Interviewer: The starting design is a nanobody against a CENP-V/GFA domain-containing protein from Alphaproteobacteria.

The target sequence is: MEKKMIDKTAGCFCGEHKFNVLLDEKPRVFNCHCIDCRKKIGGIISIIQLRENAVDIDKSKLGTYEHSGGSGNKIKKFFCKKCAAPILTYVSKWDKFYLYAGILDDVSILKSAYNIFYEDSHFPFMEISERELKT

The nanobody sequence is: QVQLVESGGGLVQAGGSLRLSCAASGFVSRITSTRWYRQAPGKEREWVAAIFYAEGNTYYADSVKGRFTISRDNAKNTVYLQMNSLKPEDTAVYYCNVPVQLGPGRLVNYWGQGTQVTVSA

Modelled complex:
């Protein structure tokens, strides 16, 4: 079975970074409810797993922030230096980059998401039914 | 403006090889990546390979991985697609594409005219 990738566009709020990203036709999306994500973003983080880390952006031009994610895992956040828009998260344990879903131009391909760390510290006003959590 | 000209297509027997070229001209200083796409009759255009200039990383569709190699000659503003072990399923018009950010929020995609690749059984 041949897997197809599609070329999509993303960009930060101010337009300083406008770029292409290669996504699977059915990309994996994660909603992270953990307390670290809430404190960093001011909400839940919705991120798209990048196949082979295929993002067409010069990461040296981005602002960065690095922190430990427990068990020696390092998390590196990338953001626009001008408007602070979050762009990428790198997770060293998986050697994976994730794209913030909110900066993707065409979100219609994001049909569903996994909810992770929901039990840790989700917002009560974002209560997710047991049925939705199973998907 | 950027102009792209593909060359190197043709007729080849299954198992054979071809090398495609994508020559860029015009305002090339802002090109940061090059992609190859292909379109078979009656099908949607599909992505084949990409090279991202900043880190030199290359990427391939599953259907061509291990058979196709994308490379770049920066001095000539030319990107190549070496196609080995060609199959009839590789028959298509091949296009190169470069995205260029011309200003804040302005991403423009430039396309070449395409070059036909035909692989006979």
């Amino acid at each position: 079975m041949e897997k197809k990738m599609i070329d999509k566009t993303a960009g930060c709020f101010c337009g300083e970074h406008k770029f292409n990203v290669l996504l699977d036709e059915k990309p994996r999306v994660f909603n992270c409810h953990c307390i670290d994500c809430r404190k960093k973003i001011g909400g839940i983080i919705s991120i798209i797993q990048l196949r082979e880390n295929a993002v067409d952006i010069d990461k040296s031009k981005l602002g960065t922030y690095e922190h430990s994610g427990g068990s020696g895992n390092k998390i590196k956040k990338f953001f626009c230096k001008k408007c602070a828009a979050p762009i990428l998260t790198y997770v060293s344990k998986w050697d994976k980059f994730y794209l913030y879903a909110g900066i993707l131009d065409d979100v219609s391909i994001l049909k569903s998401a996994y909810n992770i760390f929901y039990e840790d510290s989700h917002f009560p006003f974002m209560e997710i039914s047991e049925r939705e959590l199973k998907t | 403006q950027v102009q792209l000209v593909e060359s190197g297509g043709g007729l080849v027997q299954a198992g054979g090889s071809l090398r495609l070229s994508c020559a860029a001209s015009g305002f090339v200083s802002r090109i940061t990546s090059t992609r190859w796409y292909r379109q078979a009759p009656g099908k949607e255009r599909e992505w084949v390979a990409a090279i991202f200039y900043a880190e030199g990383n290359t990427y391939y569709a599953d259907s061509v991985k291990g058979r196709f190699t994308i490379s770049r000659d920066n001095a000539k503003n030319t990107v190549y697609l070496q196609m080995n072990s060609l199959k009839p399923e590789d028959t298509a018009v091949y296009y190169c594409n470069v995205p260029v950010q011309l200003g804040p929020g302005r991403l423009v995609n430039y396309w070449g005219q395409g070059t036909q690749v035909t692989v006979s059984a």

How does it sit?

Designer: It lies across the target's strands and neighboring loops. Numbering sequentially along each chain, the binder's Arg35 forms salt bridges with target Asp7 and Asp56, while Ser33 hydrogen-bonds to Asp56. In CDR2, Phe52 covers the target loop from Ala54 to Asp56, and in CDR3, Leu107 rests against target Thr9, Lys18 and Phe19. All structures and outcomes here are computed predictions, untested by experiment.

Interviewer: What happens with lysine in place of the binder's Phe52 and valine in place of its Leu107?

Designer: A large predicted loss, with no reliable placement on the target. Lysine replaces a flat ring with a flexible, charged chain, and valine shortens the reach toward the target's strands. Either could be responsible.

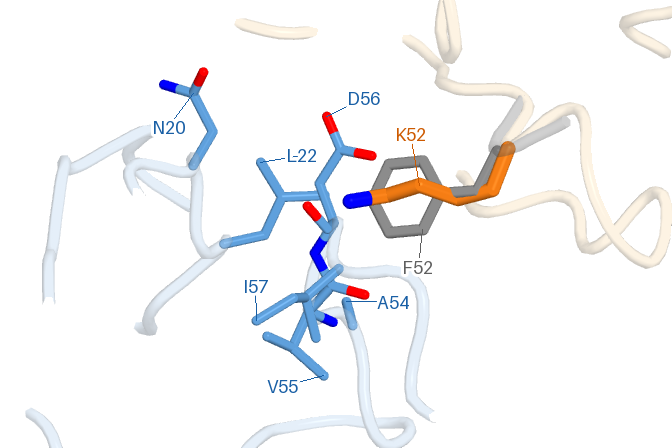
Lysine in place of Phe52, overlaid on the earlier pose near target Ala54, Val55 and Asp56, with the old side chain gray, the new orange and target residues blue. Dashes in these pictures mark polar contacts in a single prediction; the text goes by what most predictions agree on, which may be fewer bonds.

Interviewer: And glutamine in place of Tyr59, with arginine in place of Leu107?

Designer: The modelled interaction gets much weaker, and the binder's position becomes uncertain. Tyr59, in CDR2, had leaned against target Glu52 and Ala54. Both substitutions give up nonpolar surface, and arginine may also be repelled by target Lys18, but their effects cannot be separated.

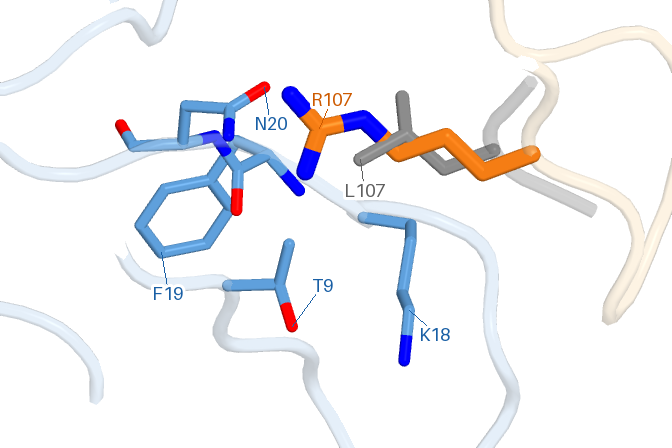
Arginine in place of Leu107, overlaid on the earlier pose beside target Thr9, Lys18 and Phe19.

Interviewer: What about arginine in place of Pro104 in CDR3?

Designer: It is predicted to be harmless, with no real gain. Proline only grazes target Cys14 and Gly15, and arginine just brushes Gly15, so this position seems to contribute little. The starting design stays.

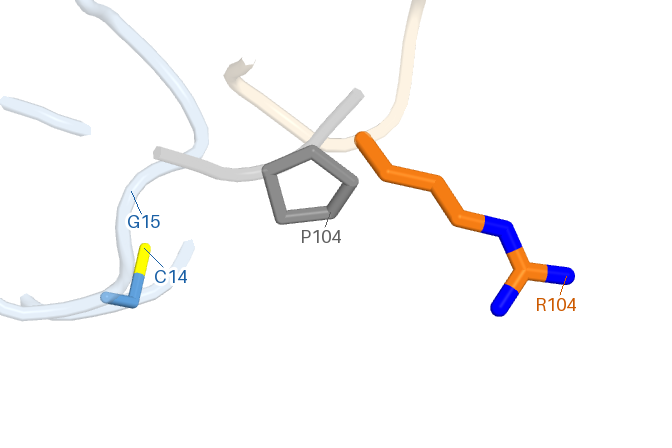
Arginine in place of Pro104, near target Cys14 and Gly15.

Interviewer: How does tryptophan in place of Phe52 fare?

Designer: It is computed to be about neutral. The larger ring covers the same target residues, Ala54 through Asp56, and adds a hydrogen bond to the Val55 backbone. That brings no evident benefit, so phenylalanine remains.

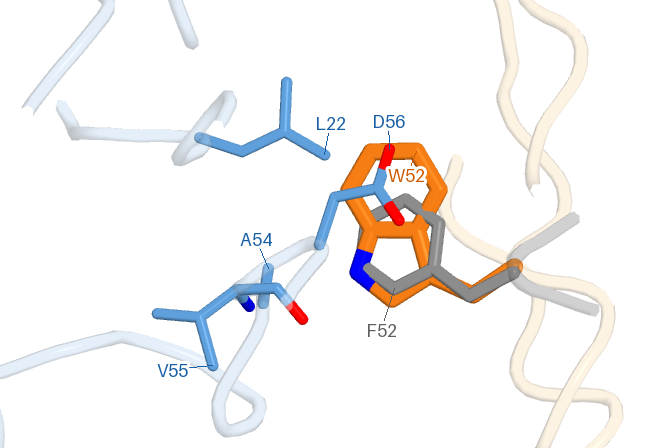
Tryptophan in place of Phe52, with target Leu22, Ala54, Val55 and Asp56.

Interviewer: Suppose we take asparagine in place of Arg35 and histidine in place of Phe52.

Designer: That mutant is computed to be highly unfavorable and has no dependable binding position. Asparagine in this CDR1 site cannot form salt bridges with the target's two aspartates, and histidine offers a smaller, more polar ring. Either change may matter.

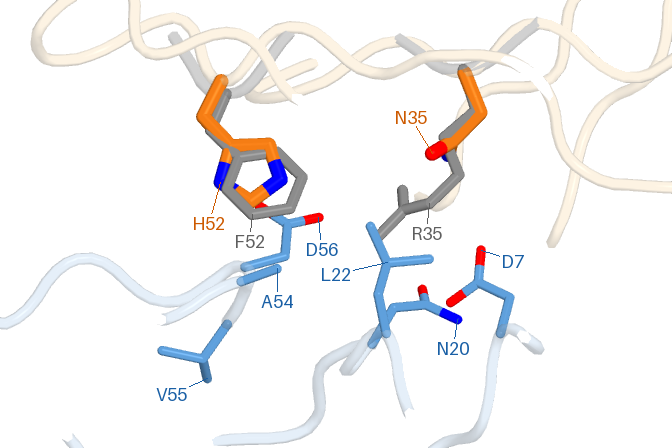
Asparagine in place of Arg35 and histidine in place of Phe52, overlaid on the earlier pose near target Asp7, Asn20 and Asp56.

Interviewer: What of threonine in place of Arg35, together with isoleucine in place of Leu107?

Designer: The pair is predicted to be very harmful, leaving the complex unresolved. Losing the positive charge between target Asp7 and Asp56 is a plausible cause, though isoleucine's different branching could also fit poorly against the strands.

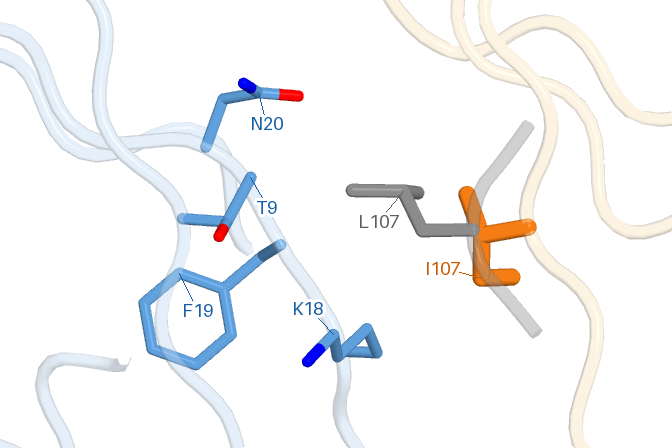
Isoleucine in place of Leu107, overlaid on the earlier pose beside target Thr9, Lys18 and Phe19.

Interviewer: And alanine in place of Pro99?

Designer: A predicted gain, making this the best design so far. Proline in CDR3 presses against target Asn20, whereas alanine only skims Asn20 and Asp56. Those contacts don't explain the gain, though alanine might ease crowding or free the backbone.

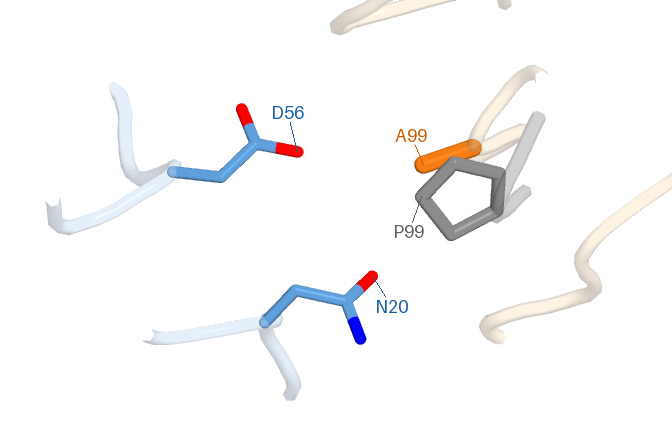
Alanine in place of Pro99, near target Asn20 and Asp56.

Interviewer: On that background, what do asparagine in place of Ser33 and lysine in place of Arg35 do?

Designer: The modelled interaction gets stronger, and both carry forward alongside Ala99. Arg35 had bridged both target aspartates and, in the Ala99 design, hydrogen-bonded to Asn20. Lys35 pairs with Asp7 alone, while Asn33 keeps serine's bond to Asp56, lies closer against it and adds a bond to Asn20. The two seem to share out the work, so neither gets sole credit.

Elsewhere, binder Tyr37 loses its hydrogen bond to target Asp7. Binder Glu55 gains one to the target's Lys59 backbone, while approaching the like-charged Asp58.

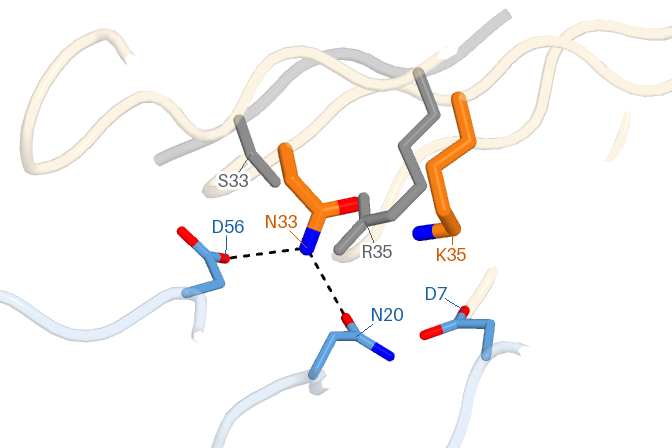
Asparagine in place of Ser33 and lysine in place of Arg35, with target Asp7, Asn20 and Asp56.

Interviewer: What does tryptophan in place of Phe52 do in this setting?

Designer: Here it is a large predicted loss against the best design so far. Both rings contact target Leu22 and Ala54 through Asp56, and tryptophan again bonds to the Val55 backbone, so the contacts offer no explanation. A substitution tolerated in one background can be costly in another.

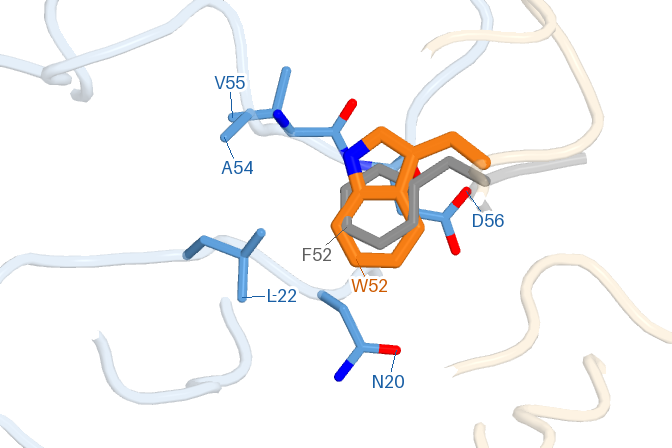
Tryptophan in place of Phe52, with target Asn20, Leu22 and Ala54 through Asp56.

Interviewer: What about glycine in place of Asn33?

Designer: It is computed to be strongly unfavorable, with no trustworthy arrangement of the chains. Glycine has no side chain to hydrogen-bond with target Asn20 and Asp56, and it may also loosen CDR1.

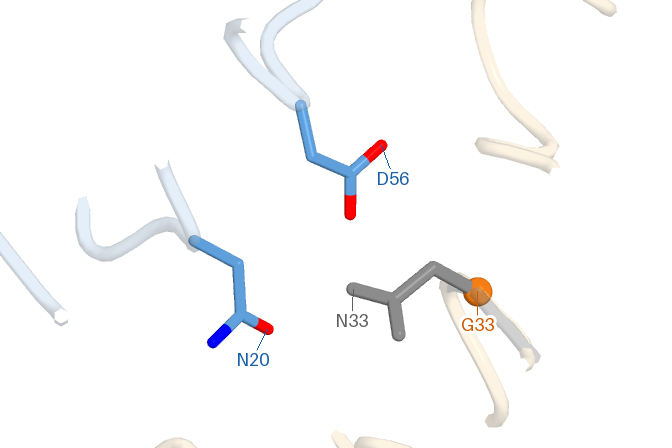
Glycine in place of Asn33, overlaid on the earlier pose near target Asn20 and Asp56.

Interviewer: And leucine in place of Phe52?

Designer: The modelled interaction gets far weaker, and the binder cannot be placed with confidence. Leucine is nonpolar too, so that alone seems insufficient. Considering tryptophan as well, I infer that phenylalanine's size and flat shape suit the patch between target Leu22 and Asp56.

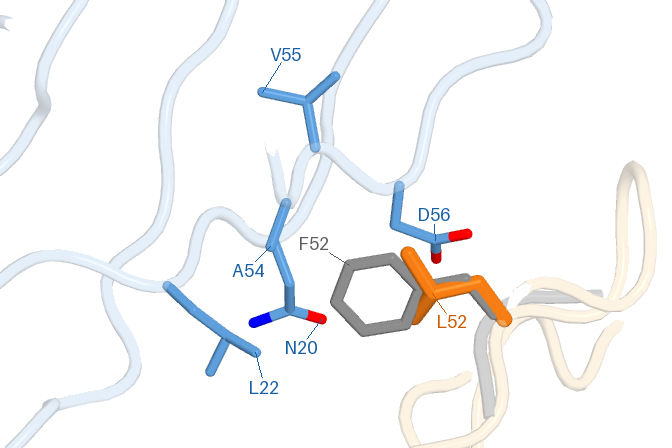
Leucine in place of Phe52, overlaid on the earlier pose by target Leu22 and Ala54 through Asp56.

Interviewer: How about valine in place of the binder's Ala54?

Designer: That is predicted to be harmful, though less severely. Both side chains touch target Asp58, but neighboring binder Glu55 loses its bond to the target's Lys59 backbone and its proximity to Asp58. The extra bulk may nudge CDR2 aside.

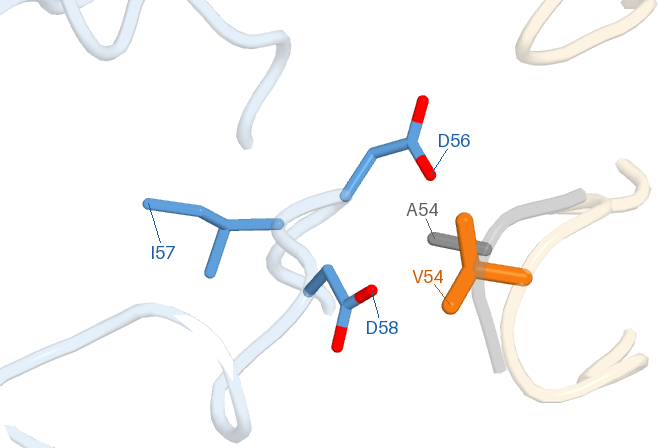
Valine in place of binder Ala54, beside target Asp56, Ile57 and Asp58.

Interviewer: What follows from tyrosine in place of Lys35 and methionine in place of Gln101?

Designer: A steep predicted loss, without a credible docking position. Tyrosine cannot keep the salt bridge to target Asp7, and methionine's side chain cannot replace glutamine's hydrogen bond to the target's Lys18 backbone. Every mutant lacking a positive charge at 35 has fared poorly, but each carries a second substitution.

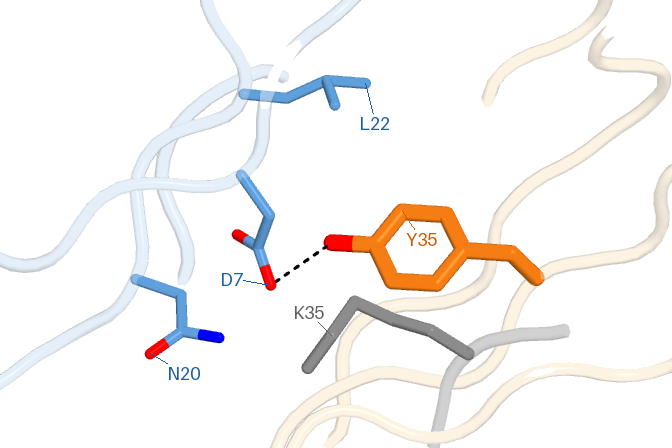
Tyrosine in place of Lys35, overlaid on the earlier pose near target Asp7, Asn20 and Leu22.

Interviewer: And leucine in place of Thr32 in CDR1?

Designer: It is computed to be very unfavorable. Threonine hydrogen-bonds to target Asp56, which leucine hardly reaches. The binder shifts, and its Asp62 loses a salt bridge with target Arg51. A small polar side chain may help hold the binder in register.

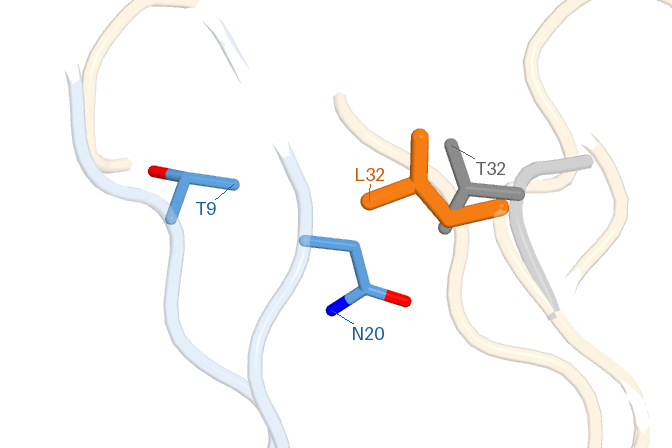
Leucine in place of Thr32, with the old binder overlaid on the new pose, and target Thr9 and Asn20.

Interviewer: What about phenylalanine in place of Gln101?

Designer: It is predicted to be helpful, and it is kept. The CDR3 glutamine's hydrogen bond to the target's Lys18 backbone gives way to a ring resting against that residue, plausibly along its nonpolar stem. Binder Tyr37 regains its bond to target Asp7, and Pro104 settles against target Gly15.

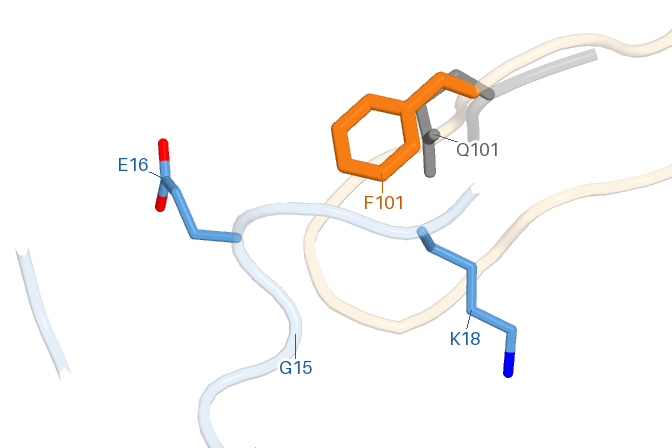
Phenylalanine in place of Gln101, with target Gly15, Glu16 and Lys18.

Interviewer: Which design comes out best overall?

Designer: The one combining Asn33, Lys35, Ala99 and Phe101. It is a large predicted gain over the start, with a confidently modelled interface.

Its sequence is: QVQLVESGGGLVQAGGSLRLSCAASGFVSRITNTKWYRQAPGKEREWVAAIFYAEGNTYYADSVKGRFTISRDNAKNTVYLQMNSLKPEDTAVYYCNVAVFLGPGRLVNYWGQGTQVTVSA

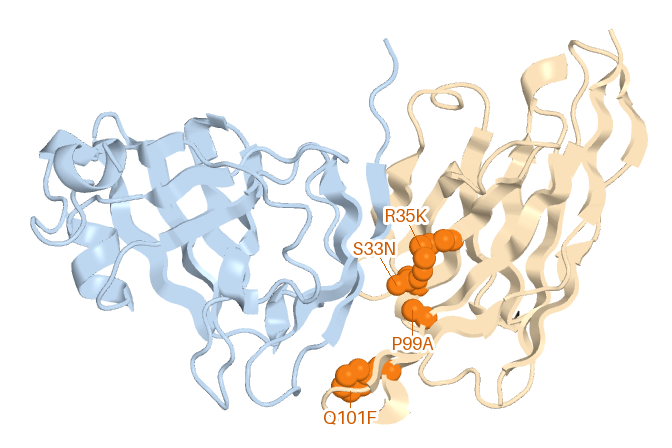
The whole final complex, with the target pale blue, the binder pale orange and side chains that differ from the start as orange spheres.

Interviewer: So what does this target want from a binder?

Designer: The predictions favor a polar center, with binder Thr32 and Asn33 hydrogen-bonding to target Asp56, Asn33 also reaching Asn20, and a positive charge at 35 meeting Asp7 alongside Tyr37. Around it, they favor phenylalanine at 52 over the target's Leu22 and adjacent loop, phenylalanine at 101 against Lys18, and small alanines at 54 and 99.

The binder's Trp47, Tyr59 and Leu107 supply further nonpolar contact, while its Glu55, Asp62 and Lys65 form salt bridges with target Lys59, Arg51 and Glu52, respectively. None of those six is varied alone, so their importance is less certain.

The predictions argue against stripping the hydrogen-bonding side chains from 32 or 33, replacing Phe52, enlarging binder Ala54 and, more tentatively, removing the charge at 35.